Side-chain replacements in a minibinder against a Parcubacteria nucleoside-diphosphate kinase

An alanine on a glutamate-rich helix marked the site on the target, a nucleoside-diphosphate kinase from the Parcubacteria group. All structures and changes in binding described here came from computation, and none was observed in an experiment.

Target sequence: MNKQVHLERTLVLLKPDAIHRGIVGEILHRFERVGAKMTGLKLLVSERDTAMKHYGEDLARRRGEVVRQRMIAMLTSGSIIAIVFEGVDMVEVARKLVGATEPKNAVPGTIRGDFAHVSYRYADEKGIGIFNLIHASASPEEAEAEIAVWFKQEELVIHNPDYTHYTLREED

Starting binder, 78 residues: GDKKLIKKFKKALKKIVKEMKKVKKSGKGVRRKYRKARQEMQKLFSELFEKLPTSESRKEAAKAFYKEYQELYQIARQ

Structure prediction before any mutation:
């Protein structure tokens, strides 16, 4: 049981399929209506070196180099939107909003459950990375590393904590 | 090496936390000093991250950063 409030940042990437399908506004709205604070946003085509740092050698050790290369190819195949959100327990909150990694199993009400339907079986048959719209950091430590991969310090908006936040209701 | 860089980084972060404890105890300029301390921690992490060659060393640095970043936040909010 975690008794402490954790103010966290998390990385979200809208992948090329989300942008091609024209659902960026729908996705951003989901985060805004839960009160997530955006502290970084940019549209880019990923450099290969950046994508290789995001999908690093630990992914290759866990899932194999073929899977890693497919993920890198997918991420560099078109424009992406990199976003930093900040809030209480924001890593977990973002993952809840996104839903299960495999869209077929993502619950209705989540981004993947509402906007995608494909499966790993389909992606494997096609020899591609799965079209699942969005990346959200898996843990707070991973989130900080990923933010450092995708953003320079000057690209981030640094907020003072407001001790009386409308969403946090902190005294003093 | 990487271990030396990360050790120096951890010491720098802990020093920032210690200074913030003194600021909190004094009660003077807590909000402003917290903002500056956050910015400094983020800058140190970004600078270190660019120097680290492996996923493992980058993860170790990120873990250390997150730990001290949360400690800083807890001091300022209380």
């Amino acid at each position: 049981m975690n008794k402490q409030v954790h103010l966290e940042r998390t990385l979200v990437l809208l992948k090329p399929d989300a942008i091609h399908r024209g659902i960026v506004g729908e996705i951003l709205h989901r985060f805004e209506r839960v009160g997530a604070k955006m502290t970084g946003l940019k549209l880019l085509v990923s450099e290969r070196d950046t994508a290789m740092k995001h999908y690093g050698e630990d992914l290759a050790r866990r899932r194999g180099e073929v899977v890693r290369q497919r993920m890198i190819a997918m991420l560099t195949s078109g424009s992406i939107i990199a976003i930093v959100f900040e809030g209480v327990d924001m890593v977990e909150v973002a993952r809840k909003l996104v839903g299960a990694t495999e869209p077929k199993n993502a619950v209705p009400g989540t981004i993947r459950g509402d906007f995608a339907h494909v499966s790993y079986r389909y992606a494997d048959e096609k020899g591609i990375g799965i079209f699942n719209l969005i990346h959200a950091s898996a843990s707070p430590e991973e989130a900080e590393a990923e933010i450092a991969v995708w953003f320079k310090q000057e690209e981030l908006v640094i907020h003072n904590p407001d001790y009386t936040h409308y969403t946090l209701r902190e005294e003093d | 090496g990487d271990k030396k860089l990360i050790k120096k980084f951890k010491k720098a972060l802990k020093k920032i936390v210690k200074e913030m404890k003194k600021v909190k105890k004094s009660g003077k300029g807590v909000r402003r000093k917290y903002r500056k301390a956050r910015q400094e921690m983020q800058k140190l992490f970004s600078e270190l991250f660019e120097k680290l060659p492996t996923s493992e060393s980058r993860k170790e640095a990120a873990k250390a950063f997150y730990k001290e970043y949360q400690e800083l936040y807890q001091i300022a909010r209380q």

That alanine, the target's Ala148, lay against Phe45 and Phe49 of the binder's second helix. The binder's third helix ran from the target's Asp58 to its N-terminal residues. Each design was compared with its parent, the best binder up to that point.

Design 1. F45R with Y66T was predicted to destabilize the complex severely. The binder's Phe45 had rested on the target's Glu144 and Ala148, while Tyr66 had hydrogen-bonded to the target's Glu8 and lain against Pro140 and Glu141. No reliable arrangement emerged without these rings, so their separate contributions were unknown.

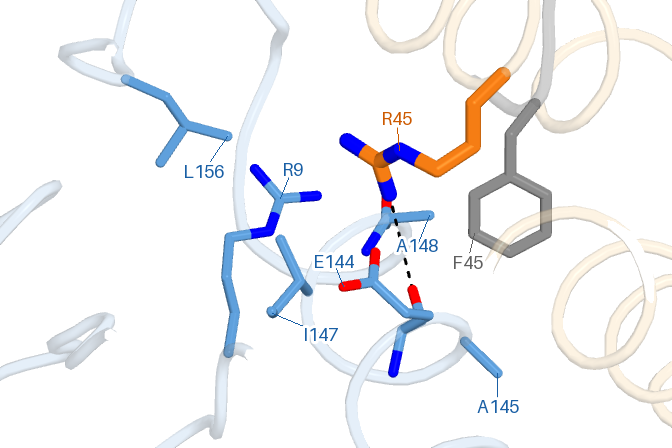
F45R near the target's Glu144 and Ala148, with the old side chain in gray, the new in orange and target residues in blue. Throughout, dashed lines are the polar contacts of just the one model drawn; the text follows the consensus of the predictions, so the two can differ.

Design 2. R58N with F65E made the binder far less likely to bind, by the model. Its Arg58 had only grazed the target's Lys53, whereas Phe65 had covered the target's Glu144. A carboxylate beside that glutamate could be repulsive, but the model could not place this binder with confidence.

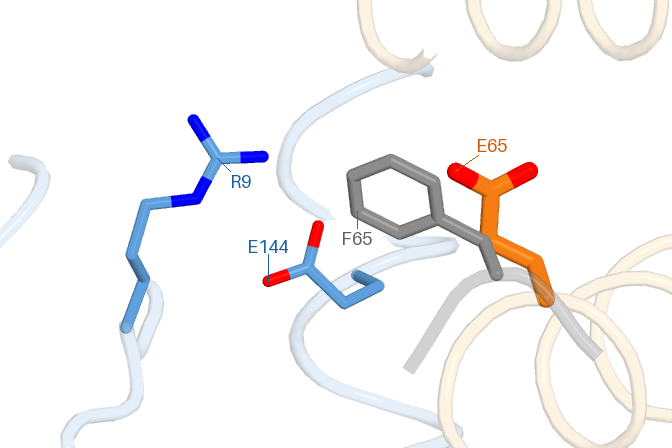
F65E with the target's Arg9 and Glu144.

Design 3. R31D, F49N, E56S and K63E together gave a predicted loss. The binder's Phe49 had spanned the target's Ala145, Ala148 and Val149; asparagine retained only Ala148. Ser56 gave up a salt bridge to the target's Arg61, Glu63 put an acid against the target's Glu141, and Asp31 made little contact. Reduced nonpolar coverage and poorer charge pairing may both have contributed.

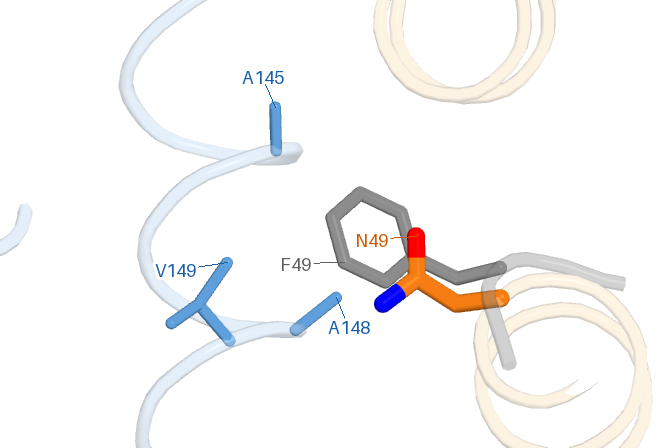
F49N with the target's Ala145, Ala148 and Val149.

Design 4. The combination of Y34T, Q39W, F45V and Q70L was computed to be strongly unfavorable. In the parent, Tyr34 had brushed the target's Leu7, Gln39 had met Ile158, Phe45 had covered Glu144 and Ala148, and Gln70 had hydrogen-bonded to the Leu7 backbone. Valine is shorter than phenylalanine and a leucine side chain cannot hydrogen-bond, but no dependable structure was available to test either explanation.

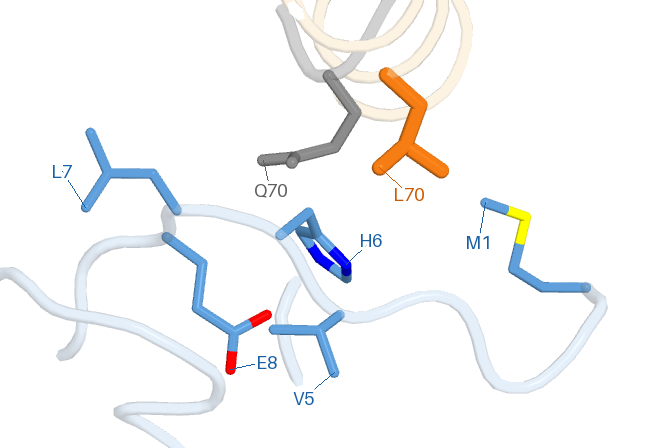
Q70L with the target's Val5, His6, Leu7 and Glu8.

Design 5. S55E was expected to enhance affinity, and it was carried forward. The binder's Ser55 had hydrogen-bonded to the target's Asp58. Glutamate lay against the target's Gly56 and bonded to the backbone of Glu57 and Asp58, where a helix begins. Free backbone NH groups at a helix start suit a carboxylate, which probably outweighed the nearby negative charge of Glu57.

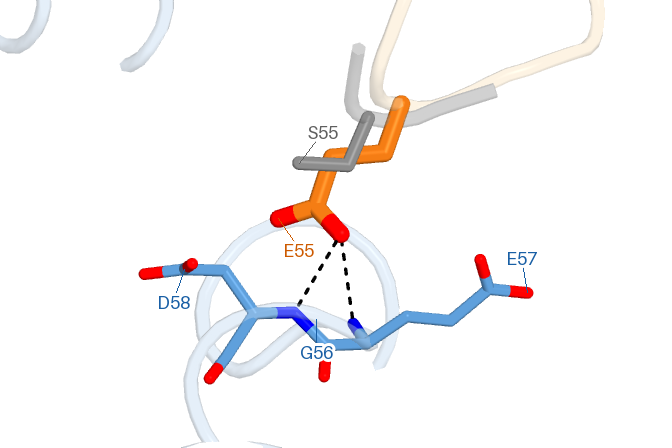
S55E with the target's Gly56, Glu57 and Asp58.

Design 6. Q70F with R77V was expected to reduce affinity sharply. The binder's Phe70 contacted the target's Gln4 and His6 but lacked glutamine's hydrogen bond to the Leu7 backbone. Val77 lost arginine's contact with the target's Val5, and the bond from the binder's Gln74 to the Val5 backbone also disappeared. Nonpolar side chains seemed poor partners for this stretch of main chain.

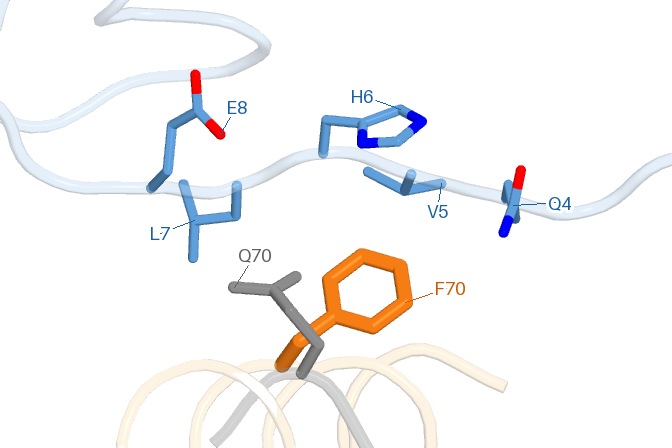
Q70F with the target's Gln4, His6 and Leu7.

Design 7. A large predicted loss followed K43M with A62V. The binder's residue 43 only skimmed the target's Gln153 in either form. Ala62 had sat against the target's Glu144 and Ala145; valine met Glu141 and Ala145 instead, and the neighboring Lys63 lost its contact with Glu141. A branched side chain may have crowded the target helix, although A62V was not tested alone.

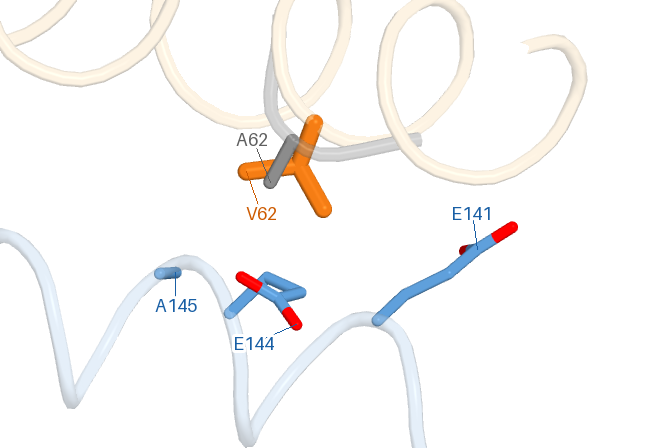
A62V with the target's Glu141, Glu144 and Ala145.

Design 8. Q70M alone was predicted to destabilize the complex greatly. Methionine lay against the target's His6 and Leu7, but the hydrogen bond to the Leu7 backbone was gone. Because methionine resembles glutamine in length, the result suggested that the amide mattered. Leucine and phenylalanine had lacked it too.

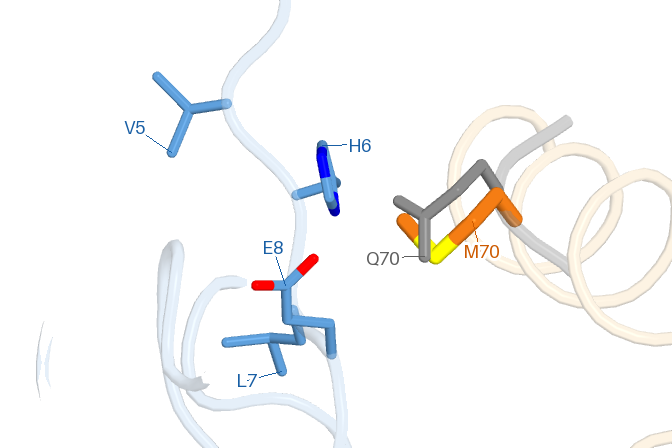
Q70M with the target's His6 and Leu7.

Design 9. Q74N left predicted affinity about unchanged, and the parent was retained. The shorter amide preserved the hydrogen bond to the target's Val5 backbone and added contact with Gln4, so either length appeared to serve.

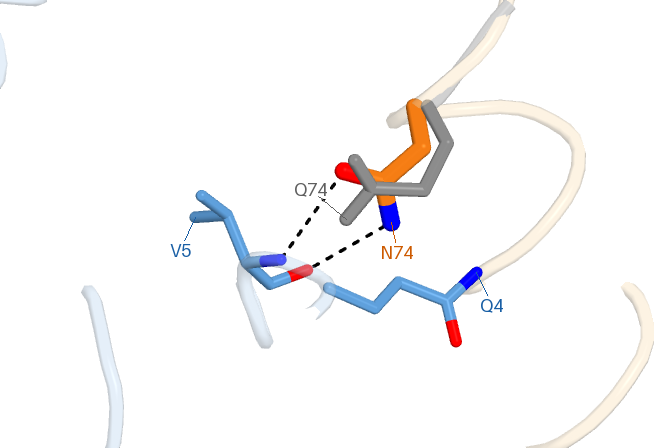
Q74N with the target's Gln4 and Val5.

Design 10. Y73H with Q74N was computed to be favorable, and both entered the parent. Like tyrosine, the binder's His73 lay on the target's Val5 and Leu7, but it also hydrogen-bonded to the Val5 backbone. Asn74 gave up that role and rested on the target's Gln4. Since Q74N alone had been neutral, the predicted gain probably depended on histidine, a compact ring able to both pack and bond.

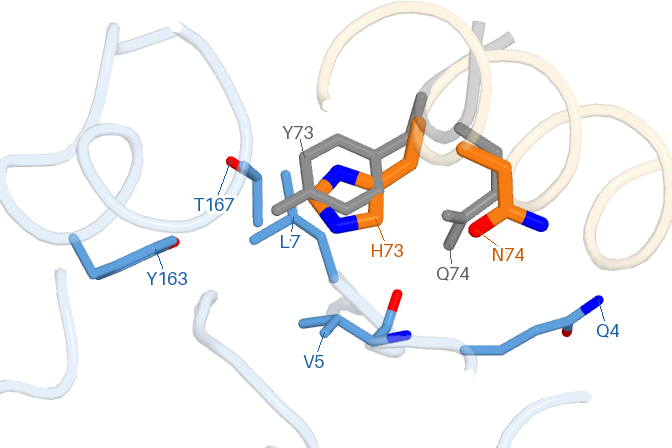
Y73H and Q74N with the target's Gln4, Val5 and Leu7.

Design 11. With R38H, Q42R, K43A and F65Q, the binder was much less likely to bind, by the model. Arg38 had hydrogen-bonded to the target's Asn160 and His159 backbone; histidine merely leaned on Ile158. Gln42 had bonded to the target's Arg9 and Gln153, whereas Arg42 brought a like charge beside Arg9. Gln65 still touched the target's Glu144, and Ala43 remained peripheral. Lost hydrogen bonds and repulsion were plausible causes, though no replacement was isolated.

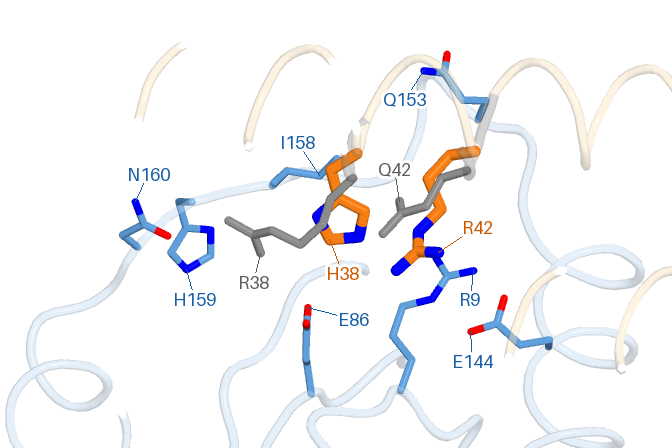
Q42R and R38H with the target's Arg9, Gln153, Ile158, His159 and Asn160.

Design 12. E55N produced a large predicted loss. Asparagine scarcely reached the target's Gly56 and Glu57, and both backbone hydrogen bonds vanished. Being short and neutral, like the original serine, it was presumably less able than glutamate to cap the target helix.

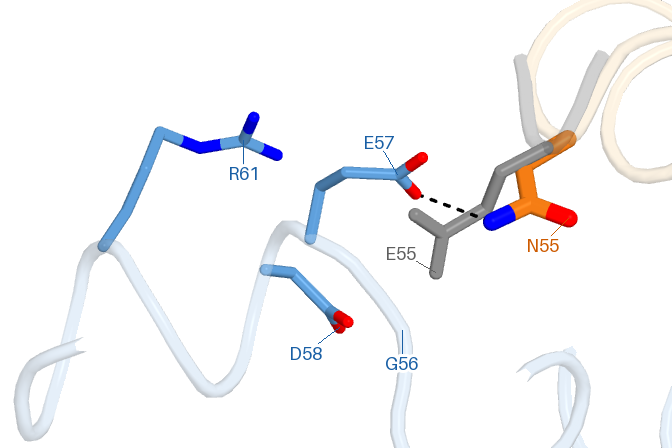
E55N with the target's Gly56, Glu57 and Asp58.

Design 13. R31N, R38E, Q39N and F45L together were expected to reduce affinity substantially. The binder's Glu38 lost arginine's bonds to the target's His159 and Asn160, and Leu45 kept contact with Ala148 but not Glu144. Asn39 moved from the target's Ile158 to a hydrogen bond with Gln153, while Asn31 stayed marginal. The whole binder shifted, which further obscured the role of each replacement.

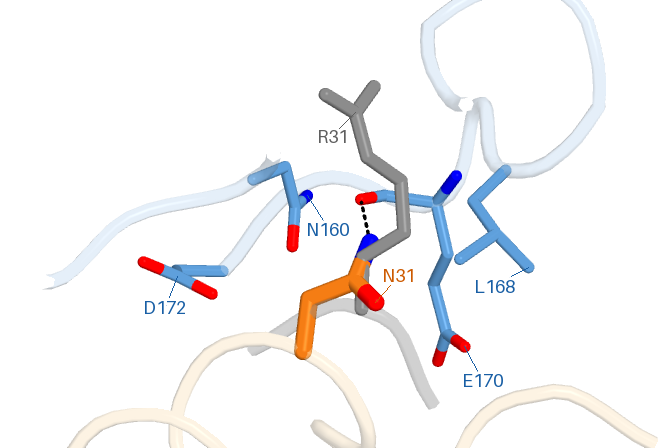
R31N with the target's Asn160 and Glu170.

Design 14. R31K, P53E, Y69S and R77N were jointly predicted to stabilize the complex, and all were kept. Arg31 had hardly touched the target; Lys31 bonded through its own backbone to the target's Asn160 and also to the Glu171 backbone. The binder's residue 53 had no lasting contact in either form. Ser69 surrendered a hydrogen bond to the target's Glu86, and Asn77 lost contacts with the target's Lys3 and Val5. New contacts also formed with the target's Gln153, Leu156 and His159. These and the Lys31 bonds may have outweighed the losses, but no single replacement could be credited.

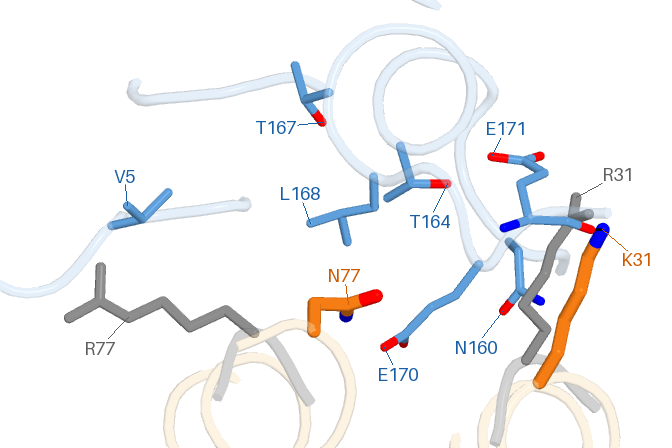
R31K and R77N with the target's Val5, Asn160 and Glu171.

Design 15. F49E was computed to be highly unfavorable. Glutamate formed a salt bridge with the target's Lys53 and still touched Ala148, but it left Ala145 and Val149. The binder's Lys31 and Arg38 also lost hydrogen bonds. The ion pair apparently could not make up for uncovering the nonpolar patch, consistent with the behavior of asparagine here.

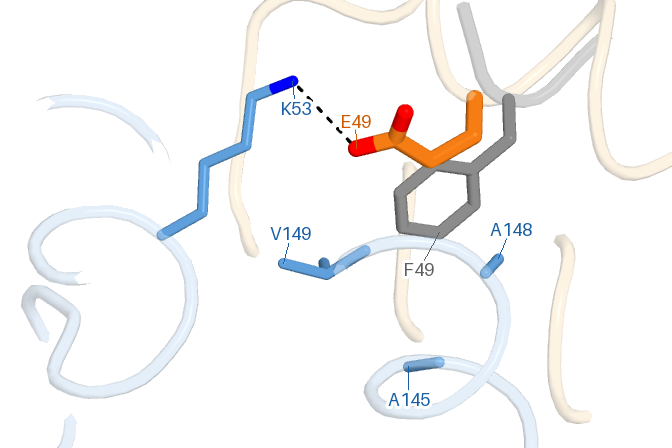
F49E with the target's Lys53, Ala145, Ala148 and Val149.

Design 14 was the best overall, with a confidently modelled interface and a large predicted gain over the start. It carried R31K, P53E, S55E, Y69S, Y73H, Q74N and R77N.

Final binder: GDKKLIKKFKKALKKIVKEMKKVKKSGKGVKRKYRKARQEMQKLFSELFEKLETEESRKEAAKAFYKESQELHNIANQ

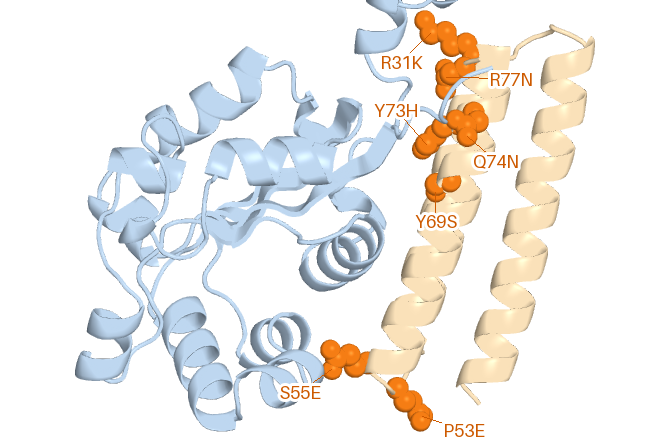
The final complex, with the target in pale blue, the binder in pale orange and side chains that differ from the start as orange spheres.

The predictions favored nonpolar coverage of the target helix, with polar bonds to the backbone on either side. The clearest preferences on the binder were Phe49 over the target's Ala145, Ala148 and Val149, Glu55 at the helix start formed by the target's Glu57 and Asp58, and the Gln70 amide at the target's Leu7 backbone. Histidine was favored at binder position 73, and either amide served at 74.

Combined replacements gave weaker support for rings at binder positions 45, 65 and 66, a small residue at 62, Arg38 near the target's Glu86 and His159, neutral Gln42 beside the target's Arg9, and Lys31 near the target's C terminus. The predictions argued against polar or acidic residues at binder position 49, a short amide at 55 and nonpolar residues at 70, and more tentatively against like charges facing the target's Arg9, Glu141 or Glu144.